Biochemist: The target is a TfoX C-terminal domain-containing protein from Aliikangiella: MQCSKTPIIQCRNLGPVSAKQLANYGIKTLGELIETGAIEIFVSIAEKSNKQPSFNLLYAMLGAIENKHWTEYKKQKGELALIVESQLELRQLQKKNSCF

The starting antibody Fv, numbered sequentially along each chain (H: heavy, L: light), is: VH: QVQLVQSGAEVKKPGASVKVSCKASGYNFHTYFISWVRQAPGQGIEWMGWILPLFDKTNYAQKVQGRVTMTTDRSTSTAYMDLRSLRSDDTAVYYCARGPLLVREGKLTPLSMNVWGQGTTVTVSS VL: DVVMTQSPLSLPVTLGQPASISCRSSQSVLSSSGNNYLNWFQQRPGQSPRRLIYKASNQASGVPDRFSGSGSGTDFTLKISRVEAEDVGFYYCMQNLQSPYTFGGGTKVEIK

This is the structural model for those sequences.
Amino acid sequence: MQCSKTPIIQCRNLGPVSAKQLANYGIKTLGELIETGAIEIFVSIAEKSNKQPSFNLLYAMLGAIENKHWTEYKKQKGELALIVESQLELRQLQKKNSCF
Amino acid sequence: QVQLVQSGAEVKKPGASVKVSCKASGYNFHTYFISWVRQAPGQGIEWMGWILPLFDKTNYAQKVQGRVTMTTDRSTSTAYMDLRSLRSDDTAVYYCARGPLLVREGKLTPLSMNVWGQGTTVTVSS
Amino acid sequence: DVVMTQSPLSLPVTLGQPASISCRSSQSVLSSSGNNYLNWFQQRPGQSPRRLIYKASNQASGVPDRFSGSGSGTDFTLKISRVEAEDVGFYYCMQNLQSPYTFGGGTKVEIK
Repeated sequence: MQCSKTPIIQCRNLGPVSAKQLANYGIKTLGELIETGAIEIFVSIAEKSNKQPSFNLLYAMLGAIENKHWTEYKKQKGELALIVESQLELRQLQKKNSCF
Repeated sequence: QVQLVQSGAEVKKPGASVKVSCKASGYNFHTYFISWVRQAPGQGIEWMGWILPLFDKTNYAQKVQGRVTMTTDRSTSTAYMDLRSLRSDDTAVYYCARGPLLVREGKLTPLSMNVWGQGTTVTVSS
Repeated sequence: DVVMTQSPLSLPVTLGQPASISCRSSQSVLSSSGNNYLNWFQQRPGQSPRRLIYKASNQASGVPDRFSGSGSGTDFTLKISRVEAEDVGFYYCMQNLQSPYTFGGGTKVEIK
């Protein structure tokens, strides 16, 4: 089912722990996950918690968006890490007034 | 709010170049694709290409390959589309549009075009 | 290039009645992961395009529930359950599975 209103807990790769984590950042449905973007969510969690989440969460979100198993994204870890590092640097240059 | 604001209308002669700007606000510019499309008067929509600002990675439609350059300025969150060797059939409204990043088949690709600029009219006449 | 063919080209409708627009692609837009990379856009008179549907059936944020998309592979439909005056304009399907991304020729929706 690829409905934008699907609750996170019902999405592929995501379960009760992920659903609670994403809900803390305002993401409750597949549509919200897709429109916000997995990278944006991952970086926001890292920034606001002062602790980078596991890359498995990033893979899980990318896979939920594409209906693919999260392990399919391990091959892109290097590229994804560069993206995440770039975004964290950008946020440090900007004020932390952004809501997520 | 997420917003794309484009530069103003341009009138050009054949053989000239045009550079259209697209200033982004309300989101983190680097990791979203900017696509460029155009719409000739009374006609449908033609995709010209996209750029991913983070890596300056581009993908151009074959029809405009060699005449188009897409760039960004990260300090101003602005994308640019430079079209050279203009012809009368380049007369169109040019739009920029934002697309979220996907990882598909080991490549970075846009999901869609979810936010659009207001358009820039480019008229090419002798 | 994937050719996108829309029908009808012109669709006069009565306010409050349903409308349906067809889009057919010359090649499948279904990815190996089972996703249809088919989008629907609305362009009201004098305005830029607005995304209605992505991945064939997913309603975009802020789009009224009366718009829905369906189909898979090569055959897709946009439906408006009850047409309103502000729905007048052009509707375009677009595939973004393969470069170059290609649009259908458009369908003009107008009130009769």

Structural biologist: Every structure and outcome here is a model's prediction, with nothing measured experimentally.

Biochemist: Does H:L102G make the antibody less effective at binding?

Structural biologist: No, it is predicted to be about equally effective. This removes a CDR-H3 side chain, but neither version has a reliable pose to interpret. The starting design remains the baseline.

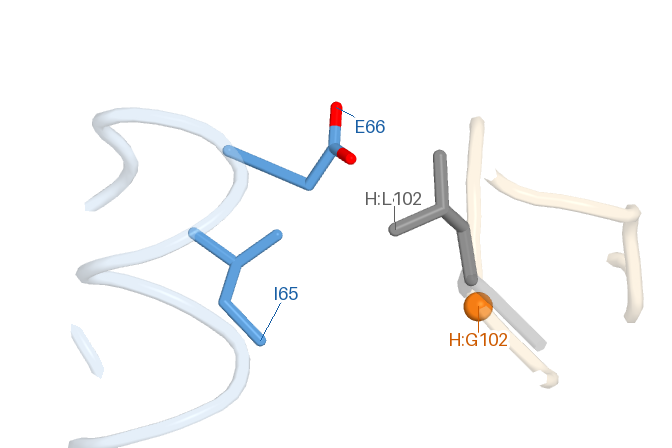
H:L102G near target I65 and E66, with old side chains gray, new ones orange and target residues blue. Here and below, any dashes link polar atoms that lie close in one sampled model; the text follows the consensus of the predictions, so the two can differ.

Biochemist: Would H:T31N/H:Y32R/L:S31N bind better or worse than the baseline?

Structural biologist: Worse, by prediction. CDR-H1 trades an aromatic ring for a positive charge, and two small hydroxyl-bearing residues become amides. Placement stays uncertain, so contacts offer no explanation.

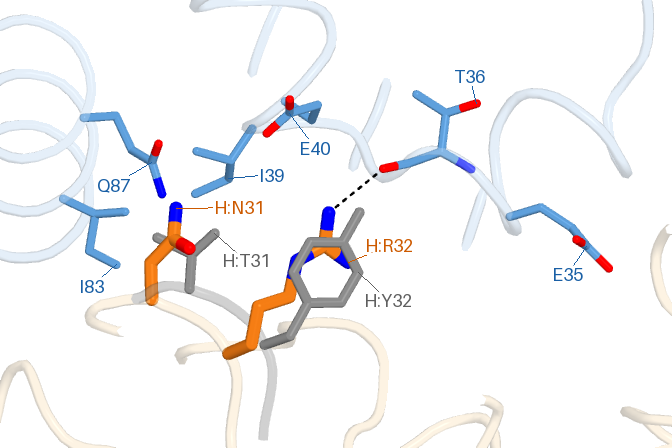
H:T31N/H:Y32R near target E35, T36, I39, E40, I83 and Q87.

Biochemist: Is binding lost with H:R104S?

Structural biologist: Yes, predicted binding declines. CDR-H3 gives up a long, positively charged side chain, but without a dependable pose I can't name a lost partner.

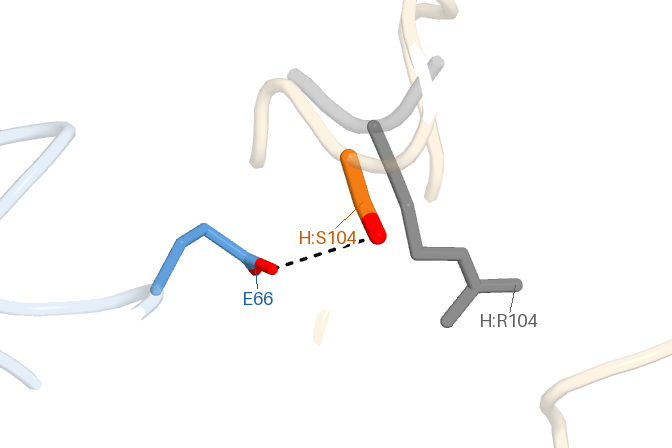
H:R104S near target E66.

Biochemist: Does L:S33H make it less effective?

Structural biologist: Yes, the model expects weaker binding. A ring replaces a small CDR-L1 serine, and the docking is still too uncertain to say why that hurts.

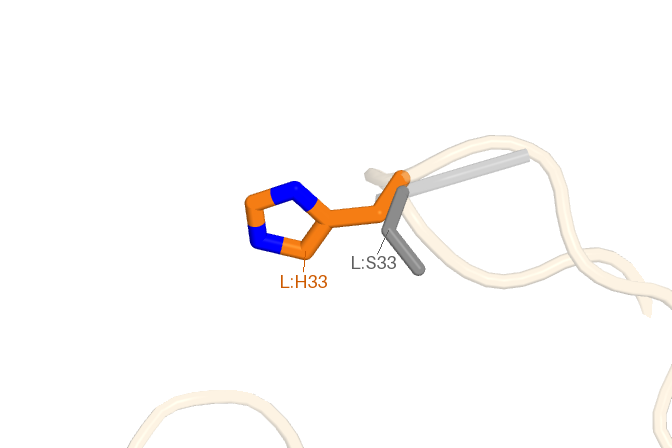
L:S33H, with the old binder laid onto the new pose and no target residue close enough to draw.

Biochemist: Would H:H30E/H:L54F fare better or worse?

Structural biologist: Better in the prediction, and it becomes the baseline. A credible pose emerges: H:F54 in CDR-H2 rests against target L82, I83 and S86, while H:E30 in CDR-H1 only grazes target S86 and Q87. A broad aromatic ring plausibly suits that largely hydrophobic helix face, though neither edit is tested alone.

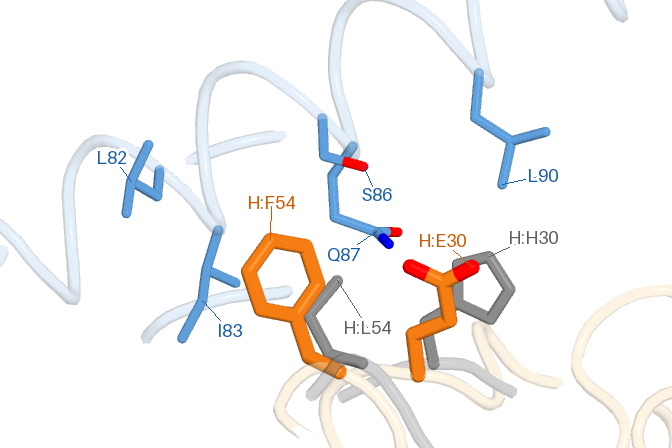
H:H30E/H:L54F near target L82, I83, S86, Q87 and L90.

Biochemist: Is binding lost with H:Y32S/H:G106F/L:N35H?

Structural biologist: Yes, predicted binding falls sharply, and the pose becomes unreliable. In the baseline, H:Y32 and L:N35 hydrogen-bond to the target backbone at T36 and E66 respectively, and H:G106 brushes target Q76. Disturbing those bonds or adding bulk at the glycine could be responsible.

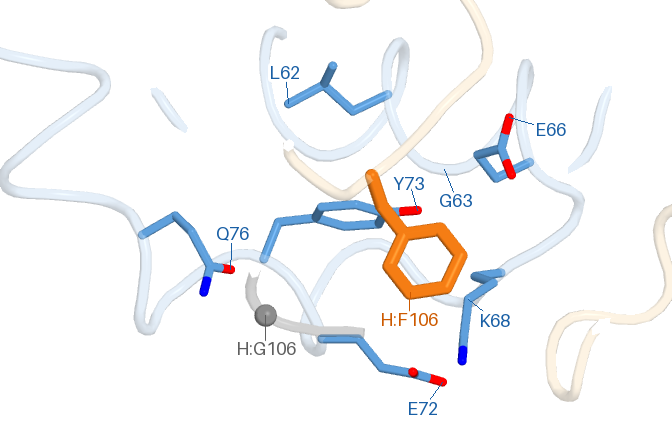
H:G106F laid onto the earlier pose, near target L62, E66, K68, E72, Y73 and Q76.

Biochemist: Does H:Y32R/H:L108V/L:Y54H make it less effective?

Structural biologist: Yes, far less by prediction, with no trustworthy pose. Besides replacing H:Y32, it shortens H:L108, which lies against target E79, and swaps framework L:Y54, which covers target I34, for a smaller polar ring. Reduced packing may contribute.

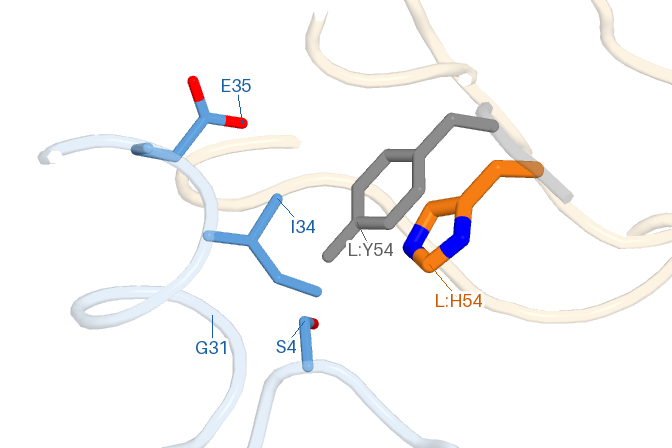
L:Y54H laid onto the earlier pose, near target S4, G31, I34 and E35.

Biochemist: Would H:F55L/L:Y37F/L:N58D bind better or worse?

Structural biologist: Much worse, the model says, and it no longer settles on a pose. In the baseline, H:F55 contacts target E79 and I83, L:Y37 hydrogen-bonds to target E66, and L:N58 skims target Q2, C3 and S4. Phenylalanine lacks tyrosine's hydroxyl for that bond, but the effects can't be separated.

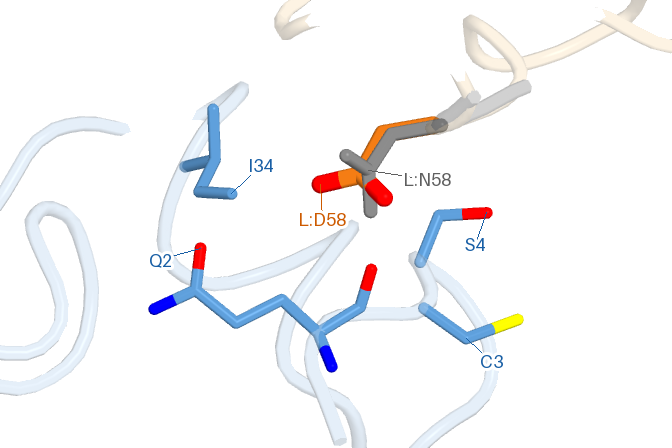
L:N58D laid onto the earlier pose, near target Q2, C3, S4 and I34.

Biochemist: Is binding lost with H:P100N?

Structural biologist: No, predicted binding rises greatly, and this is the new baseline. The CDR-H3 proline only brushes target I34 and G37, whereas asparagine hydrogen-bonds to the backbone of target E35. Proline has no donor to offer, which likely explains part of the gain. Other contacts shift too: L:S33 gains a bond to target E66's backbone, while H:N28 and H:Y32 lose theirs to target E40 and T36.

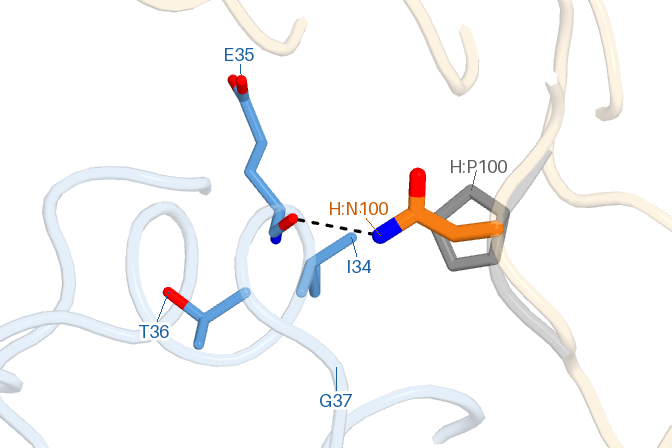
H:P100N near target I34, E35, T36 and G37.

Biochemist: Does H:F55I/L:Y37H make it less effective?

Structural biologist: Yes, predicted binding is far weaker and the placement uncertain. Again the ring on target E79 and I83 goes, along with the tyrosine bonding to target E66. Smaller replacements may not reach, but these positions change together both times, so either could be responsible.

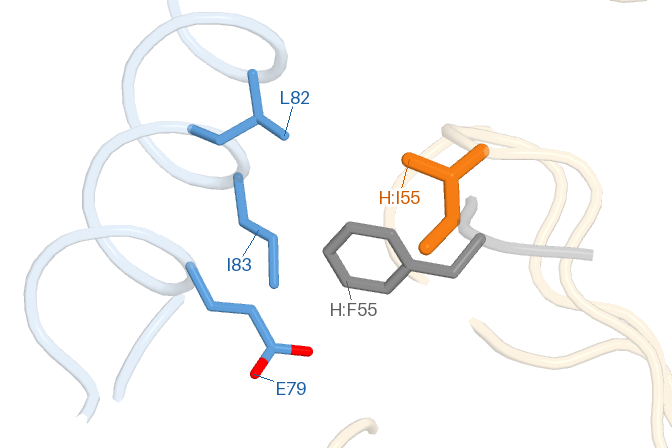
H:F55I near target E79, L82 and I83.

Biochemist: Would H:V103F bind better or worse?

Structural biologist: Worse, as modelled. The CDR-H3 valine nestles against target L62, Y73 and Q76. Phenylalanine keeps Y73 and Q76 and reaches E79 and L80, but leaves L62. Although H:N28 regains its bond to target E40, I infer that the compact side chain fits this spot better.

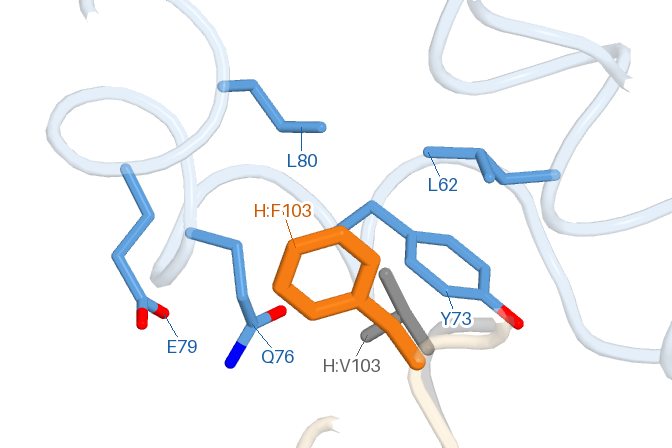
H:V103F near target L62, Y73, Q76, E79 and L80.

Biochemist: Is binding lost with H:L52F/H:L102I/H:G106D?

Structural biologist: No, predicted binding improves, so the baseline takes all three. H:F52 reaches target I83, where leucine has no steady contact. H:I102 packs against target E66, which leucine only grazes. H:D106 goes beyond glycine's light touch, forming a salt bridge with target K75 and a hydrogen bond from its own backbone to target Q76. H:Y32 also recovers its bond, though H:N28 and H:L111 lose some packing. Both added hydrophobic cover and charge pairing may help.

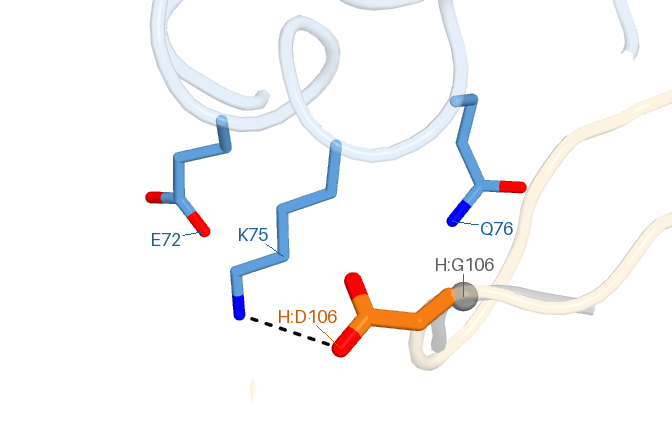
H:G106D near target E72, K75 and Q76.

Biochemist: Does H:N28T/H:D106I/L:K55F make it less effective?

Structural biologist: Yes, less effective in the model. H:T28 loses asparagine's hydrogen bonds to target E40 and Q87. H:I106 keeps the backbone bond to target Q76 but cannot pair with K75. L:F55 in CDR-L2 forfeits lysine's salt bridge to target E66 and its bond to I65's backbone. New light-chain contacts elsewhere apparently don't compensate.

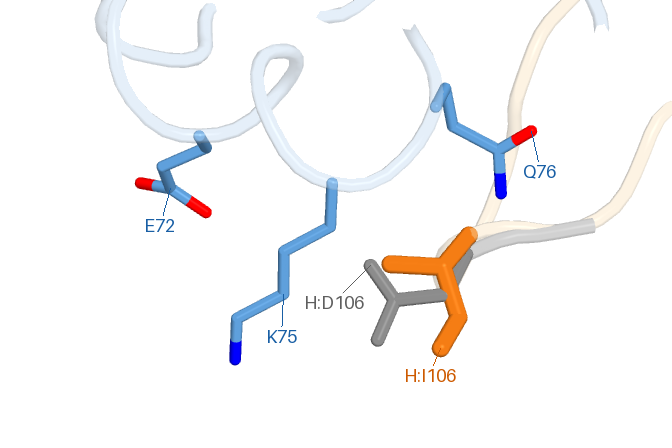
H:D106I near target E72, K75 and Q76.

Biochemist: Would H:L108H/L:Y54L bind better or worse?

Structural biologist: Far worse, by prediction. H:H108 keeps leucine's packing against target E79 and adds a hydrogen bond, but L:L54 scarcely reaches target I34, which tyrosine covers. H:F55 and H:V103 also lose target L82 and L62, respectively. The lost hydrophobic contacts may outweigh the new bond.

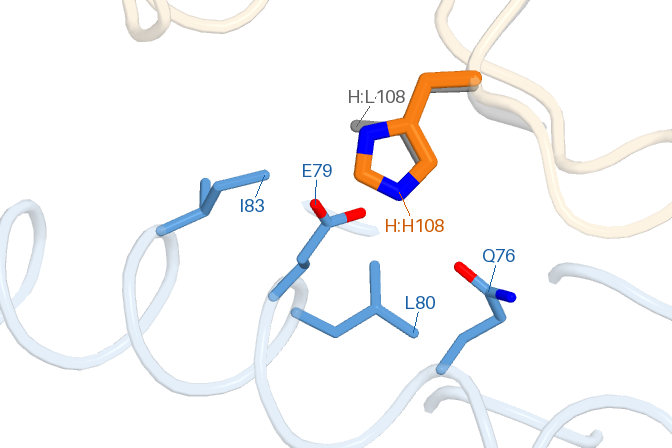
H:L108H near target Q76, E79, L80 and I83.

Biochemist: Is binding lost with H:F54L/H:N100F/H:D106N?

Structural biologist: Yes, predicted binding drops steeply, and the antibody docks differently. H:L54 leaves target L82, I83 and S86 for Q94. H:F100 lands on target L82 and I83, abandoning asparagine's bonds to the I34 and E35 backbone. Neutral H:N106 has no steady contact in place of the K75 salt bridge. With three anchors changed, I can't single out one.

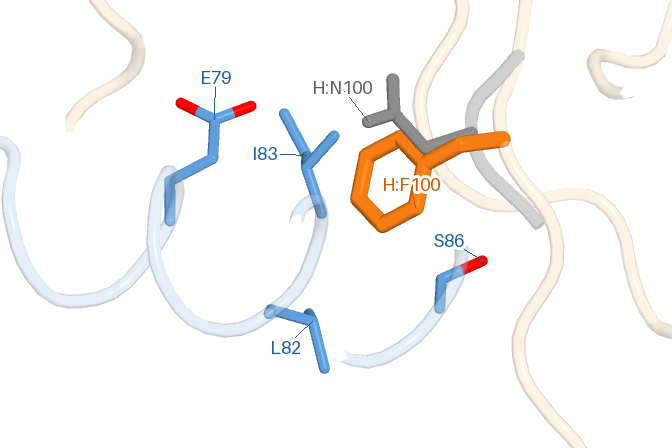
H:N100F near target E79, L82, I83 and S86, with the old binder laid onto the new pose.

Biochemist: Which design is best overall?

Structural biologist: The one carrying H:H30E/H:L52F/H:L54F/H:P100N/H:L102I/H:G106D, which has a confidently modelled interface and is predicted to bind far better than the start: VH: QVQLVQSGAEVKKPGASVKVSCKASGYNFETYFISWVRQAPGQGIEWMGWIFPFFDKTNYAQKVQGRVTMTTDRSTSTAYMDLRSLRSDDTAVYYCARGNLIVREDKLTPLSMNVWGQGTTVTVSS VL: DVVMTQSPLSLPVTLGQPASISCRSSQSVLSSSGNNYLNWFQQRPGQSPRRLIYKASNQASGVPDRFSGSGSGTDFTLKISRVEAEDVGFYYCMQNLQSPYTFGGGTKVEIK

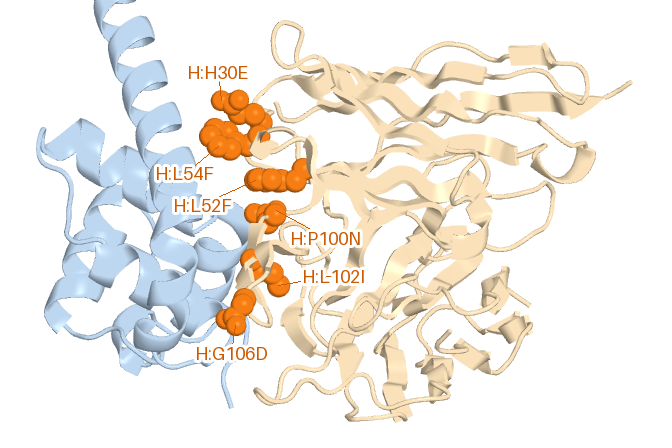
The final complex, with the target pale blue, the binder pale orange and side chains differing from the start as orange spheres.

Biochemist: So what does this target want from a binder?

Structural biologist: The predictions favor aromatic rings at H:52, H:54 and H:55 over the target helix around L82 and I83, and tyrosine at L:54 over target I34. In CDR-H3, they favor asparagine at H:100 for the target's I34 and E35 backbone, compact valine at H:103 by L62 and Y73, and aspartate at H:106 opposite K75. Target E66 is held by L:K55's positive charge and hydrogen bonds from L:Y37 and L:N35, while H:N28 bonds to target E40 and Q87.

They disfavor shrinking those aromatics, removing the charge pairs, and putting proline at H:100 or phenylalanine at H:103. Of these anchors, only H:100 and H:103 are changed alone, so the other preferences are inferred from contacts and combined edits.